A methionine on a loop of the target lies at the heart of this site, with binder side chains from two helices gathered around it. The target is an antifreeze protein from the fungal family Mycenaceae, possibly a single domain of it, and the binder is a helical miniprotein of 64 residues.

Target sequence: MALNLNYAANTYLAVTLPASSSYLQAPASLGLLHPGVAHVGQVGAMADVQLVSVPKDEWEVSEAKRAEILAAFKAVGRVDVQEPKQRAKRGGDEL

Starting binder: SINIKELSYEEQADAYINILHEAYGLSENQMADLDFQFNVFEQRGGDSPDELFEAIKRELKAAQ

Computed backbone of the complex, before any changes:
Amino acid sequence: MALNLNYAANTYLAVTLPASSSYLQAPASLGLLHPGVAHVGQVGAMADVQLVSVPKDEWEVSEAKRAEILAAFKAVGRVDVQEPKQRAKRGGDEL
Amino acid sequence: SINIKELSYEEQADAYINILHEAYGLSENQMADLDFQFNVFEQRGGDSPDELFEAIKRELKAAQ
Repeated sequence: MALNLNYAANTYLAVTLPASSSYLQAPASLGLLHPGVAHVGQVGAMADVQLVSVPKDEWEVSEAKRAEILAAFKAVGRVDVQEPKQRAKRGGDEL
Repeated sequence: SINIKELSYEEQADAYINILHEAYGLSENQMADLDFQFNVFEQRGGDSPDELFEAIKRELKAAQ
């Protein structure tokens, strides 16, 4: 099922869970690791990767707030901040 | 197996997405979601986009 992302309202974090993580059995619990964060769902076909959302206005409050949120999730896995993709690229991205 | 594996990761991912679009008639939302998946796969250390392509193809075929 395709994720329906709203980058105007949210920043997204992709959390890659190690094979030993208890969050693999209860990924919705990732939404409890920090106030305001919500669990969105599995990233496509990658069973070890879960997406969480952070309200844009909370993400943009300060560098300290961003670091606090990131630290909560880096404690449980690899975290990659998602950037909105620019579609004007050098190839046939305009499909 | 040959020429596609000599392309950059991004070029291979784009080729796979186009193959899936032609095979399954994907919407713009589905195409964007596949692009998102290939980006995340690369971020987490995936260097063989054909692995993700095969997994996605299995899911799309099962959904028919």

All structures and effects on binding described here are computed, not measured.

That methionine is the target's Met46, and the binder's Val40, Phe41, Arg44 and Leu52 all rest against it. The binder's second helix makes most of the contacts, including those of Phe36 with the target's Leu5, Val43, Leu51 and Gln82. Each round mutates the incumbent, the best design so far, and only a predicted improvement is carried forward.

## Round 1

Glu28→Lys/Asn29→Lys is predicted to favor binding, and the variant becomes the incumbent. Neither original residue, both in the second helix, holds a steady contact. Lys28 still has none, but Lys29 hydrogen-bonds to the target's Asn4 and Leu3 backbone, while the binder's Ile17 gains packing against target Arg90. Lysine's reach may help, though so might the pair's shift toward positive charge.

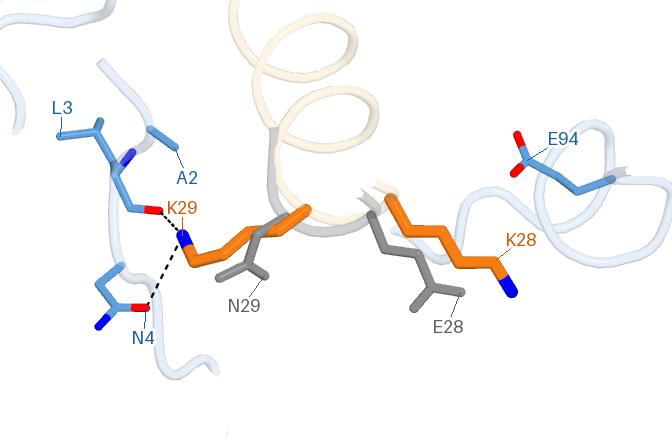
Glu28→Lys/Asn29→Lys near target Ala2, Leu3 and Asn4, with old side chains in gray, new ones in orange and target residues in blue. In every panel, a dashed line is a polar contact in that particular model; the discussion ignores those that don't recur across predictions.

## Round 2

There is reason to expect that Asn18→Tyr/Asp35→Tyr leaves binding about the same. Binder position 35 trades a salt bridge with target Arg87 for packing against Arg90 and Leu95. In the first helix, Tyr18 loses asparagine's faint contact with target Arg90, and Ile17 lets go of it too. Gains and losses may cancel, and the incumbent stays.

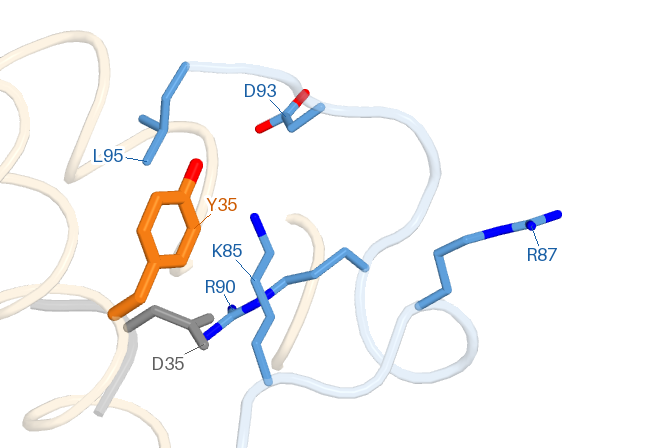
Asp35→Tyr with target Arg87, Arg90 and Leu95.

## Round 3

With Arg44→Lys/Ala55→Leu, the modelled interface is likely better than the incumbent's, and both mutations are kept. Lys44 retains arginine's salt bridge to target Asp48 and its packing on Thr16 and Val49, and adds Met46, which Arg44 no longer touched in the incumbent. A slimmer cation may fit better here. In the third helix, Leu55 only grazes target Ala45, as alanine did, so its share is unclear.

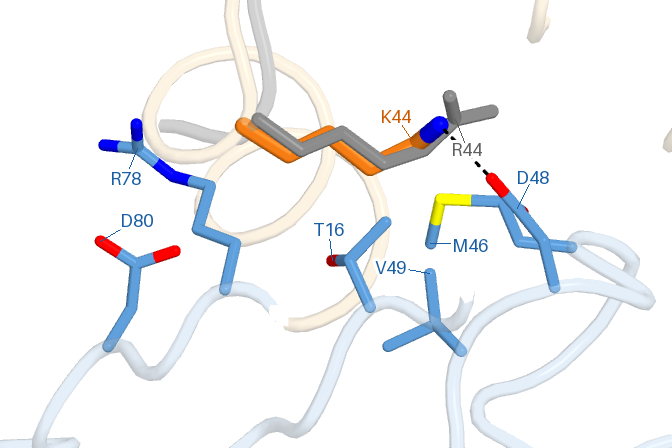
Arg44→Lys with target Thr16, Met46, Asp48 and Val49.

## Round 4

The binder is changed by Asp33→Glu/Leu60→Lys, with no net effect predicted. Glu33 keeps the contact with target Ala2 and the hydrogen bond to the Leu3 backbone, and its longer chain now packs on Leu3 as well. Lys60 gives up a marginal contact with target Met1. This edge of the interface seems to accept either acid.

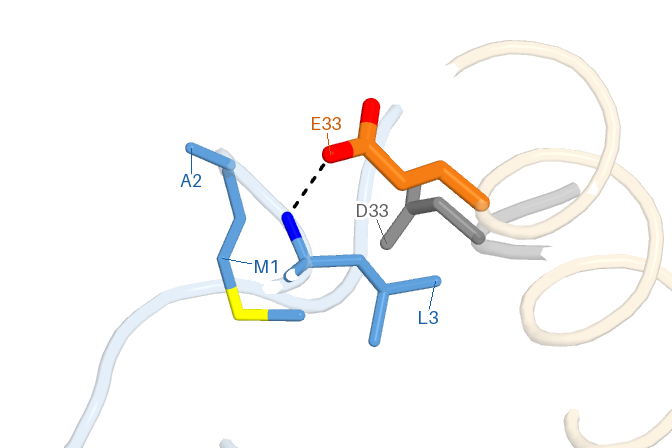
Asp33→Glu with target Met1, Ala2 and Leu3.

## Round 5

For the binder carrying Asp35→Gly/Leu55→Arg, the predicted association is disfavored relative to the incumbent. Position 35 has no steady partner before or after, and Arg55 merely brushes target Ala45, Met46 and Asp48. The contacts explain little. Glycine may loosen the main binding helix, or position 55 may prefer a nonpolar residue.

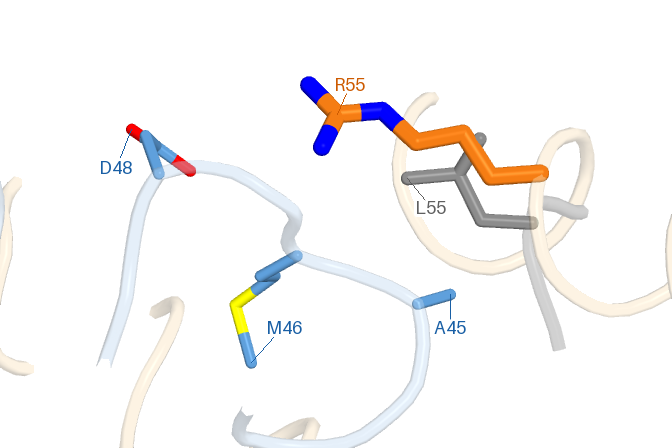
Leu55→Arg with target Ala45, Met46 and Asp48.

## Round 6

For the Asp33→Asn/Phe41→Tyr variant, we'd expect binding on par with the incumbent's. Asn33 stays against target Ala2 but loses the hydrogen bond to the Leu3 backbone. Tyr41 packs on target Met46 just as phenylalanine does, suggesting that the ring does the work and the hydroxyl adds little.

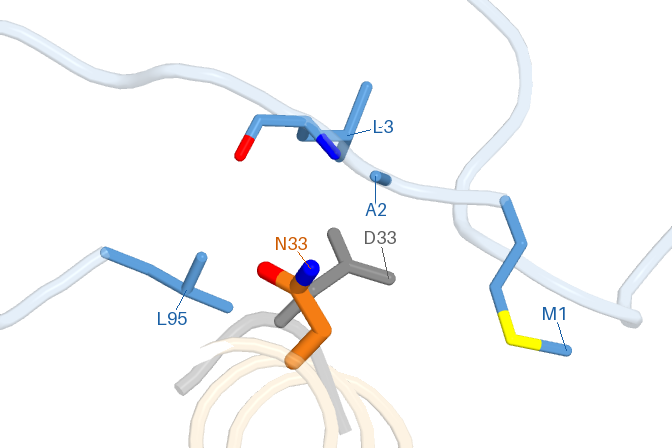
Asp33→Asn with target Met1, Ala2, Leu3 and Leu95.

## Round 7

Asp33→Asn/Asn39→Gln has a neutral predicted influence on binding. Asn33 again drops the bond to target Leu3, and the binder's Lys29 slips off Ala2. Gln39 reaches target Gln82 and Lys85 with hydrogen bonds that the shorter asparagine does not make. Exposed hydrogen bonds compete with water, which may be why rearranging them changes so little.

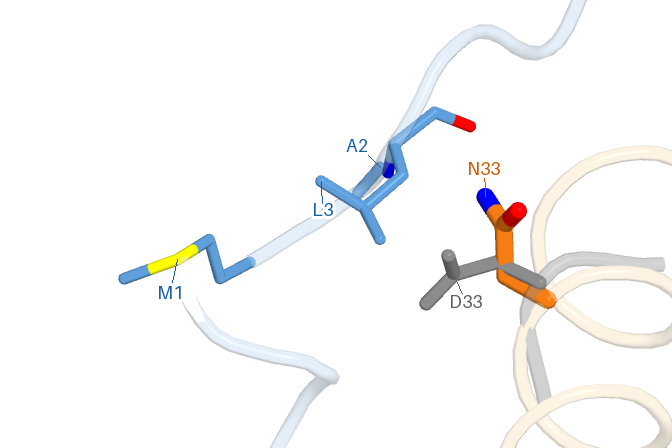
Asp33→Asn with target Met1, Ala2 and Leu3.

## Round 8

There is reason to expect that Val40→Tyr/Glu59→Trp makes binding far weaker. The variant cannot be placed reliably on the target, so there are no new contacts to read. In the incumbent, Val40 nestles among target Ala14, Val43 and Met46, and Glu59 lies against Ala45. A large ring at either position could crowd the interface.

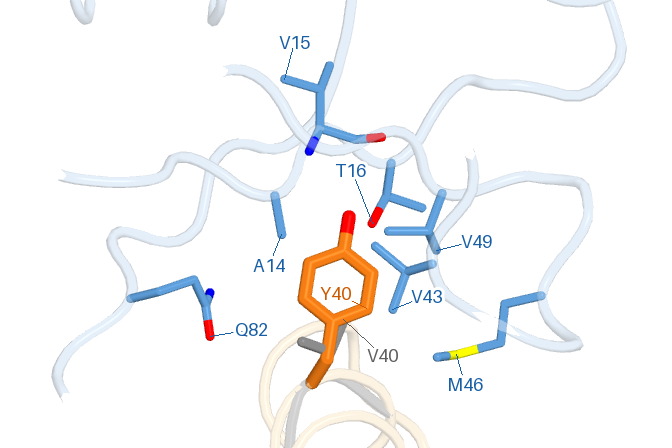
Val40→Tyr, laid onto the earlier design's pose, with target Ala14, Val43 and Met46.

## Round 9

With Phe36→Thr/Ile56→Val, the modelled interface is likely worse than the incumbent's. Phe36 packs against target Leu5, Val43, Leu51 and Gln82, whereas Thr36 only skims Leu5 and Gln82. Val56, like isoleucine, hardly reaches target Ala45. Neighboring contacts shuffle, but the likeliest cause is a largely hydrophobic pocket left underfilled.

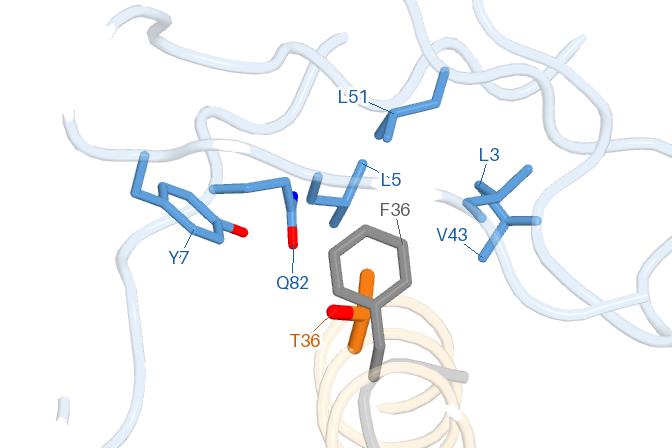
Phe36→Thr with target Leu5, Val43, Leu51 and Gln82.

## Round 10

The binder is changed by Phe36→Ile/Glu59→Gly, and a large impairment is predicted. Ile36 touches the same target residues as phenylalanine, though a branched chain need not fill the space as a flat ring does. Gly59 loses the contact with target Ala45, and the binder's Gln37 loses both its hydrogen bond to that residue's backbone and its packing on Met46. Either mutation could be responsible.

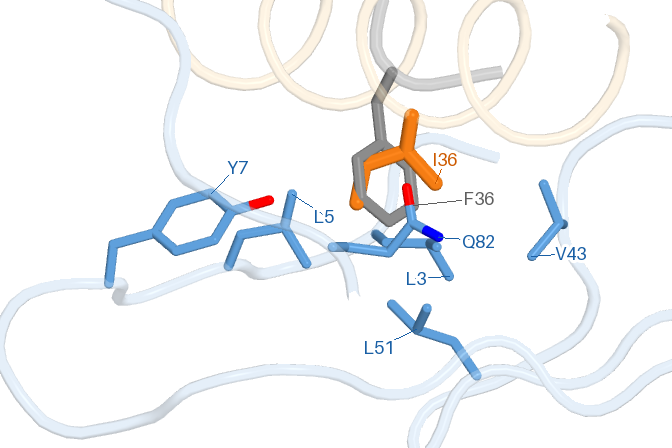
Phe36→Ile with target Leu5, Val43, Leu51 and Gln82.

## Round 11

For the binder carrying Glu10→Arg/Leu52→Ala, the predicted association is strongly disfavored. Ala52 is too short to reach target Met46 as leucine does, and the binder's Gln37 loses Met46 as well. Arg10 gives up glutamate's light contact with target Arg87 and Ala88. Uncovering the methionine plausibly costs something, as might placing a cation near a basic stretch of the target.

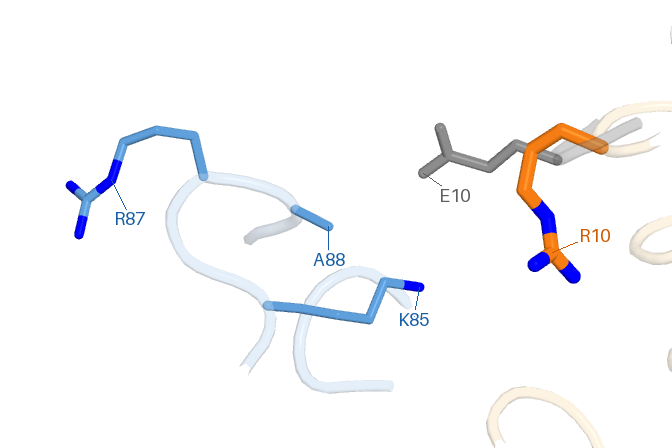
Glu10→Arg with target Lys85, Arg87 and Ala88.

## Round 12

For the Asp33→Glu/Gln43→Lys variant, we'd expect weaker binding than the incumbent's. Glu33 keeps its hold on target Ala2 and Leu3. Lys43 preserves the contacts with target Arg78 and Asp80 but swaps glutamine's hydrogen bond to Gln82 for one to the Val81 backbone, and the binder's Lys29 loses Ala2 and Asn4. Since Glu33 was tolerated in round 4, suspicion falls on Lys43.

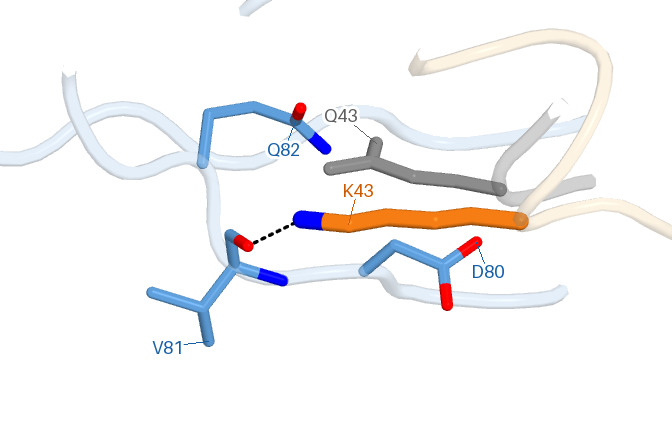
Gln43→Lys with target Asp80, Val81 and Gln82.

## Round 13

Asp35→Leu/Phe36→Asn is predicted to disfavor binding heavily. No dependable binding arrangement emerges. Asp35 has no steady contact to lose in the incumbent, whereas Phe36 fills the pocket by target Leu5, Val43 and Leu51. A small polar amide is probably a poor match for those nonpolar walls.

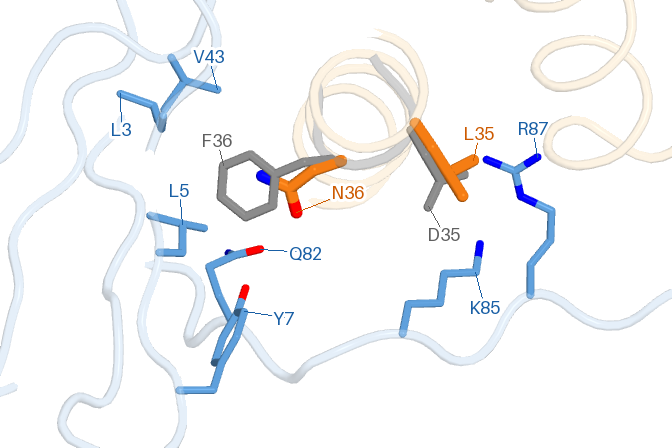
Asp35→Leu/Phe36→Asn, laid onto the earlier design's pose, with target Leu5, Val43, Gln82 and Arg87.

## Round 14

There is reason to expect that Val40→Ala/Glu59→Asp makes binding neither stronger nor weaker. Ala40 loses target Ala14 and keeps only a light touch on Val43, Met46 and nearby Gln82. Asp59 likewise just grazes target Gly44 and Ala45. Set beside round 8, this suggests that the two positions together tolerate shrinking better than added bulk.

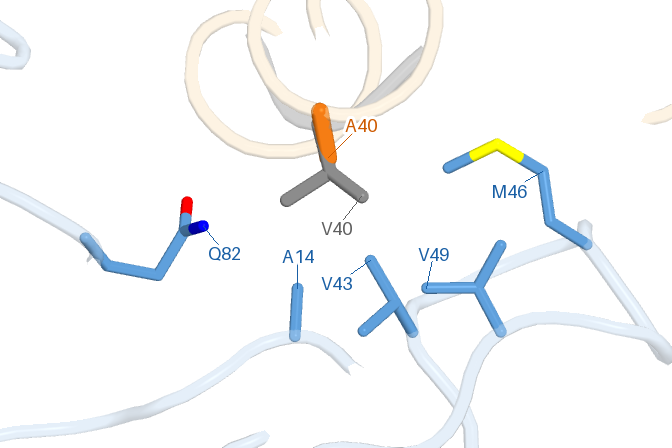
Val40→Ala with target Ala14, Val43, Met46 and Gln82.

## Round 15

With Asp33→Leu/Lys44→Phe, the modelled interface is likely far worse than the incumbent's. The binder's position becomes uncertain. Leucine's side chain cannot hydrogen-bond to target Leu3, and phenylalanine cannot form the salt bridge to Asp48. Asn33 lost the former bond without evident harm, so the change at 44 is the stronger suspect.

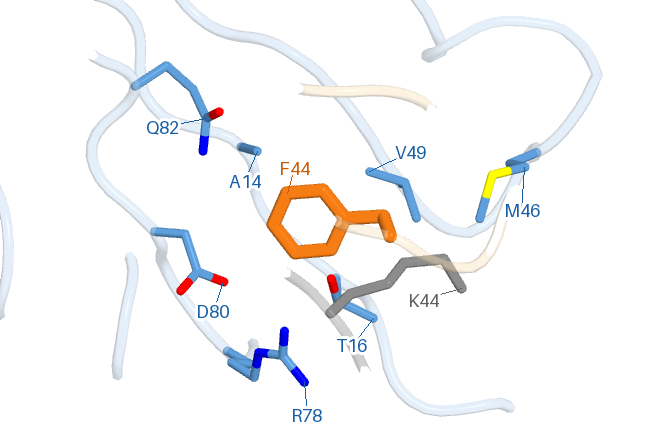
Lys44→Phe with target Thr16, Met46 and Val49.

## Round 16

The binder is changed by Asp35→Tyr/Ile56→Lys, and the prediction is a severe impairment. The binder docks differently: position 35, previously without a steady partner, now packs on target Met1, Leu3, Val43 and Gly44, and position 56 moves from the fringe of Ala45 to that of Ala88. Tyr35 was tolerated in round 2, so Lys56 may be unsettling the binder's own helix packing.

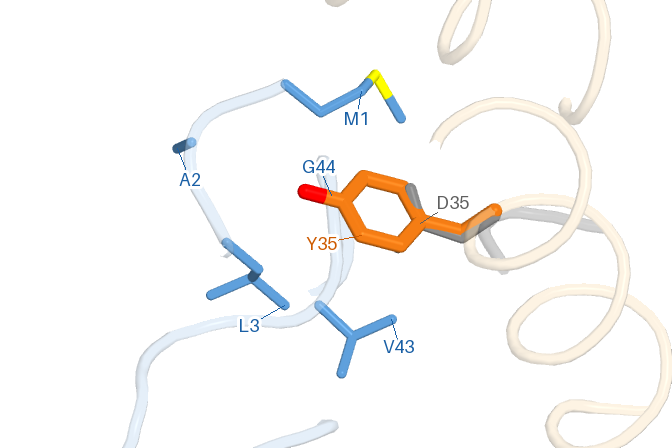
Asp35→Tyr, with the old binder laid onto the new pose, beside target Met1, Leu3, Val43 and Gly44.

## Round 17

For the binder carrying Ile2→Leu/His21→Gly, the predicted association is favored, making it the new incumbent. Position 2 lies in the binder's opening loop and position 21 in its first helix, and neither touches the target steadily before or after. The contacts do not explain the gain, which may come indirectly through the binder's fold.

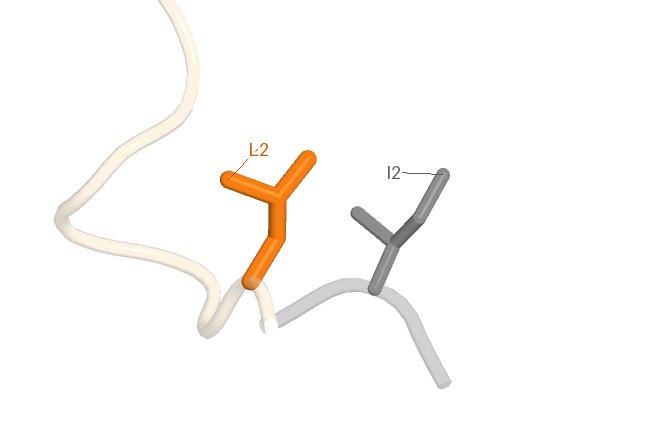
Ile2→Leu, with the old binder laid onto the new pose and no target residue near enough to draw.

## Round 18

For the Glu10→Asp/Leu55→Gln variant, we'd expect weaker binding than the incumbent's. The shorter Asp10 loses a faint contact with target Lys89, while Gln55 packs more closely on Ala45 than leucine does. Closer contact is thus no guarantee of improvement. As in round 5, a polar residue at 55 accompanies a decline, though aspartate's poorer helix-forming tendency could also matter.

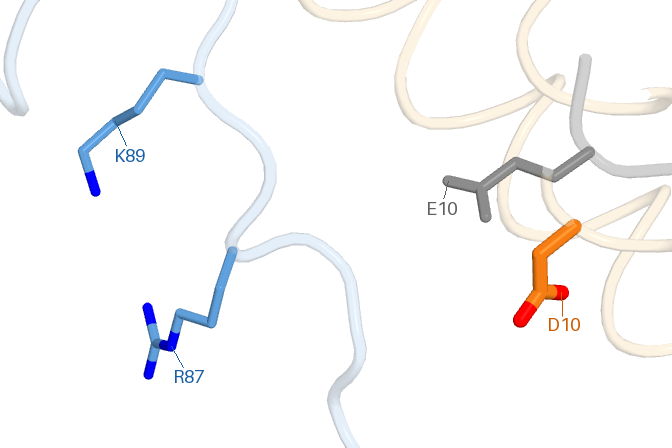
Glu10→Asp with target Arg87 and Lys89.

## Round 19

Phe36→Arg/Lys44→Arg is predicted to disfavor binding sharply. The variant finds no convincing placement. Arg44 formed the salt bridge to target Asp48 in the starting design, so it is unlikely to be the main trouble. Arg36 would put a charge among target Leu5, Val43 and Leu51, where shedding its water should be costly.

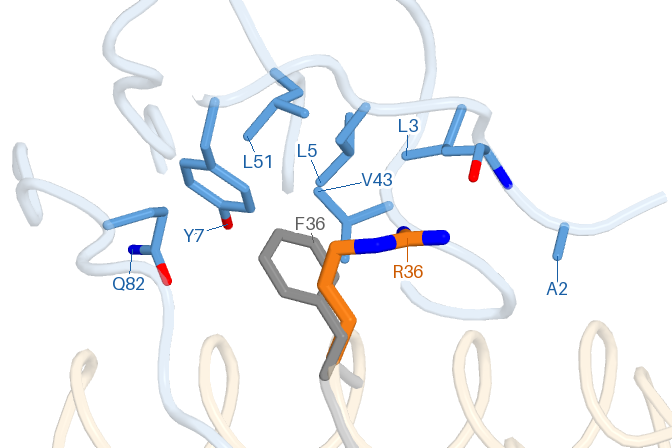
Phe36→Arg, laid onto the earlier design's pose, with target Leu5, Val43, Leu51 and Gln82.

## The final design

The best design is the incumbent from round 17, carrying Ile2→Leu/His21→Gly/Glu28→Lys/Asn29→Lys/Arg44→Lys/Ala55→Leu. It is predicted to bind far better than the start, with a confidently modelled interface.

Final binder: SLNIKELSYEEQADAYINILGEAYGLSKKQMADLDFQFNVFEQKGGDSPDELFELIKRELKAAQ

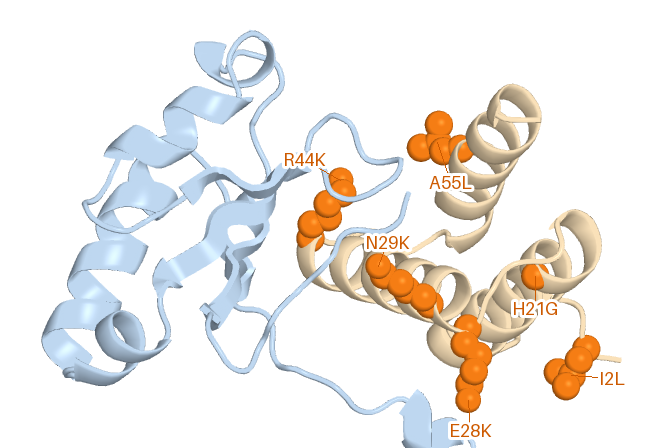
The final complex, with the target in pale blue, the binder in pale orange and side chains that differ from the start as orange spheres.

## What this target wants

Mutations came in pairs, so preferences at single positions are inferences. The predictions most consistently favor phenylalanine at binder position 36, in the pocket of target Leu5, Val43, Leu51 and Gln82. Every variant replacing it fared worse. Around target Met46, they favor a small nonpolar residue at 40, an aromatic ring at 41 and leucine at 52. Position 44 suits a long cation, preferably lysine, that lies across target Thr16, Met46 and Val49 and pairs with Asp48.

Around this core, the favored design keeps Gln37 bonded to the target's Ala45 backbone, Gln43 bonded to Gln82, and Glu59 against Ala45. Its Asp14 and Asp35 form salt bridges with target Arg90. Lysines at 28 and 29 and leucine at 55 accompany predicted gains, although Lys29 ends up merely packing on target Ala2. Position 33 accepts aspartate, glutamate or asparagine.

The predictions argue against small, polar or charged residues at 36, bulky rings at 40 and 59 together, stripping cover from the target's Met46 at 52, and giving up the positive charge at 44. They also counsel caution with glycine at 35 or 59 and with a charge at 56.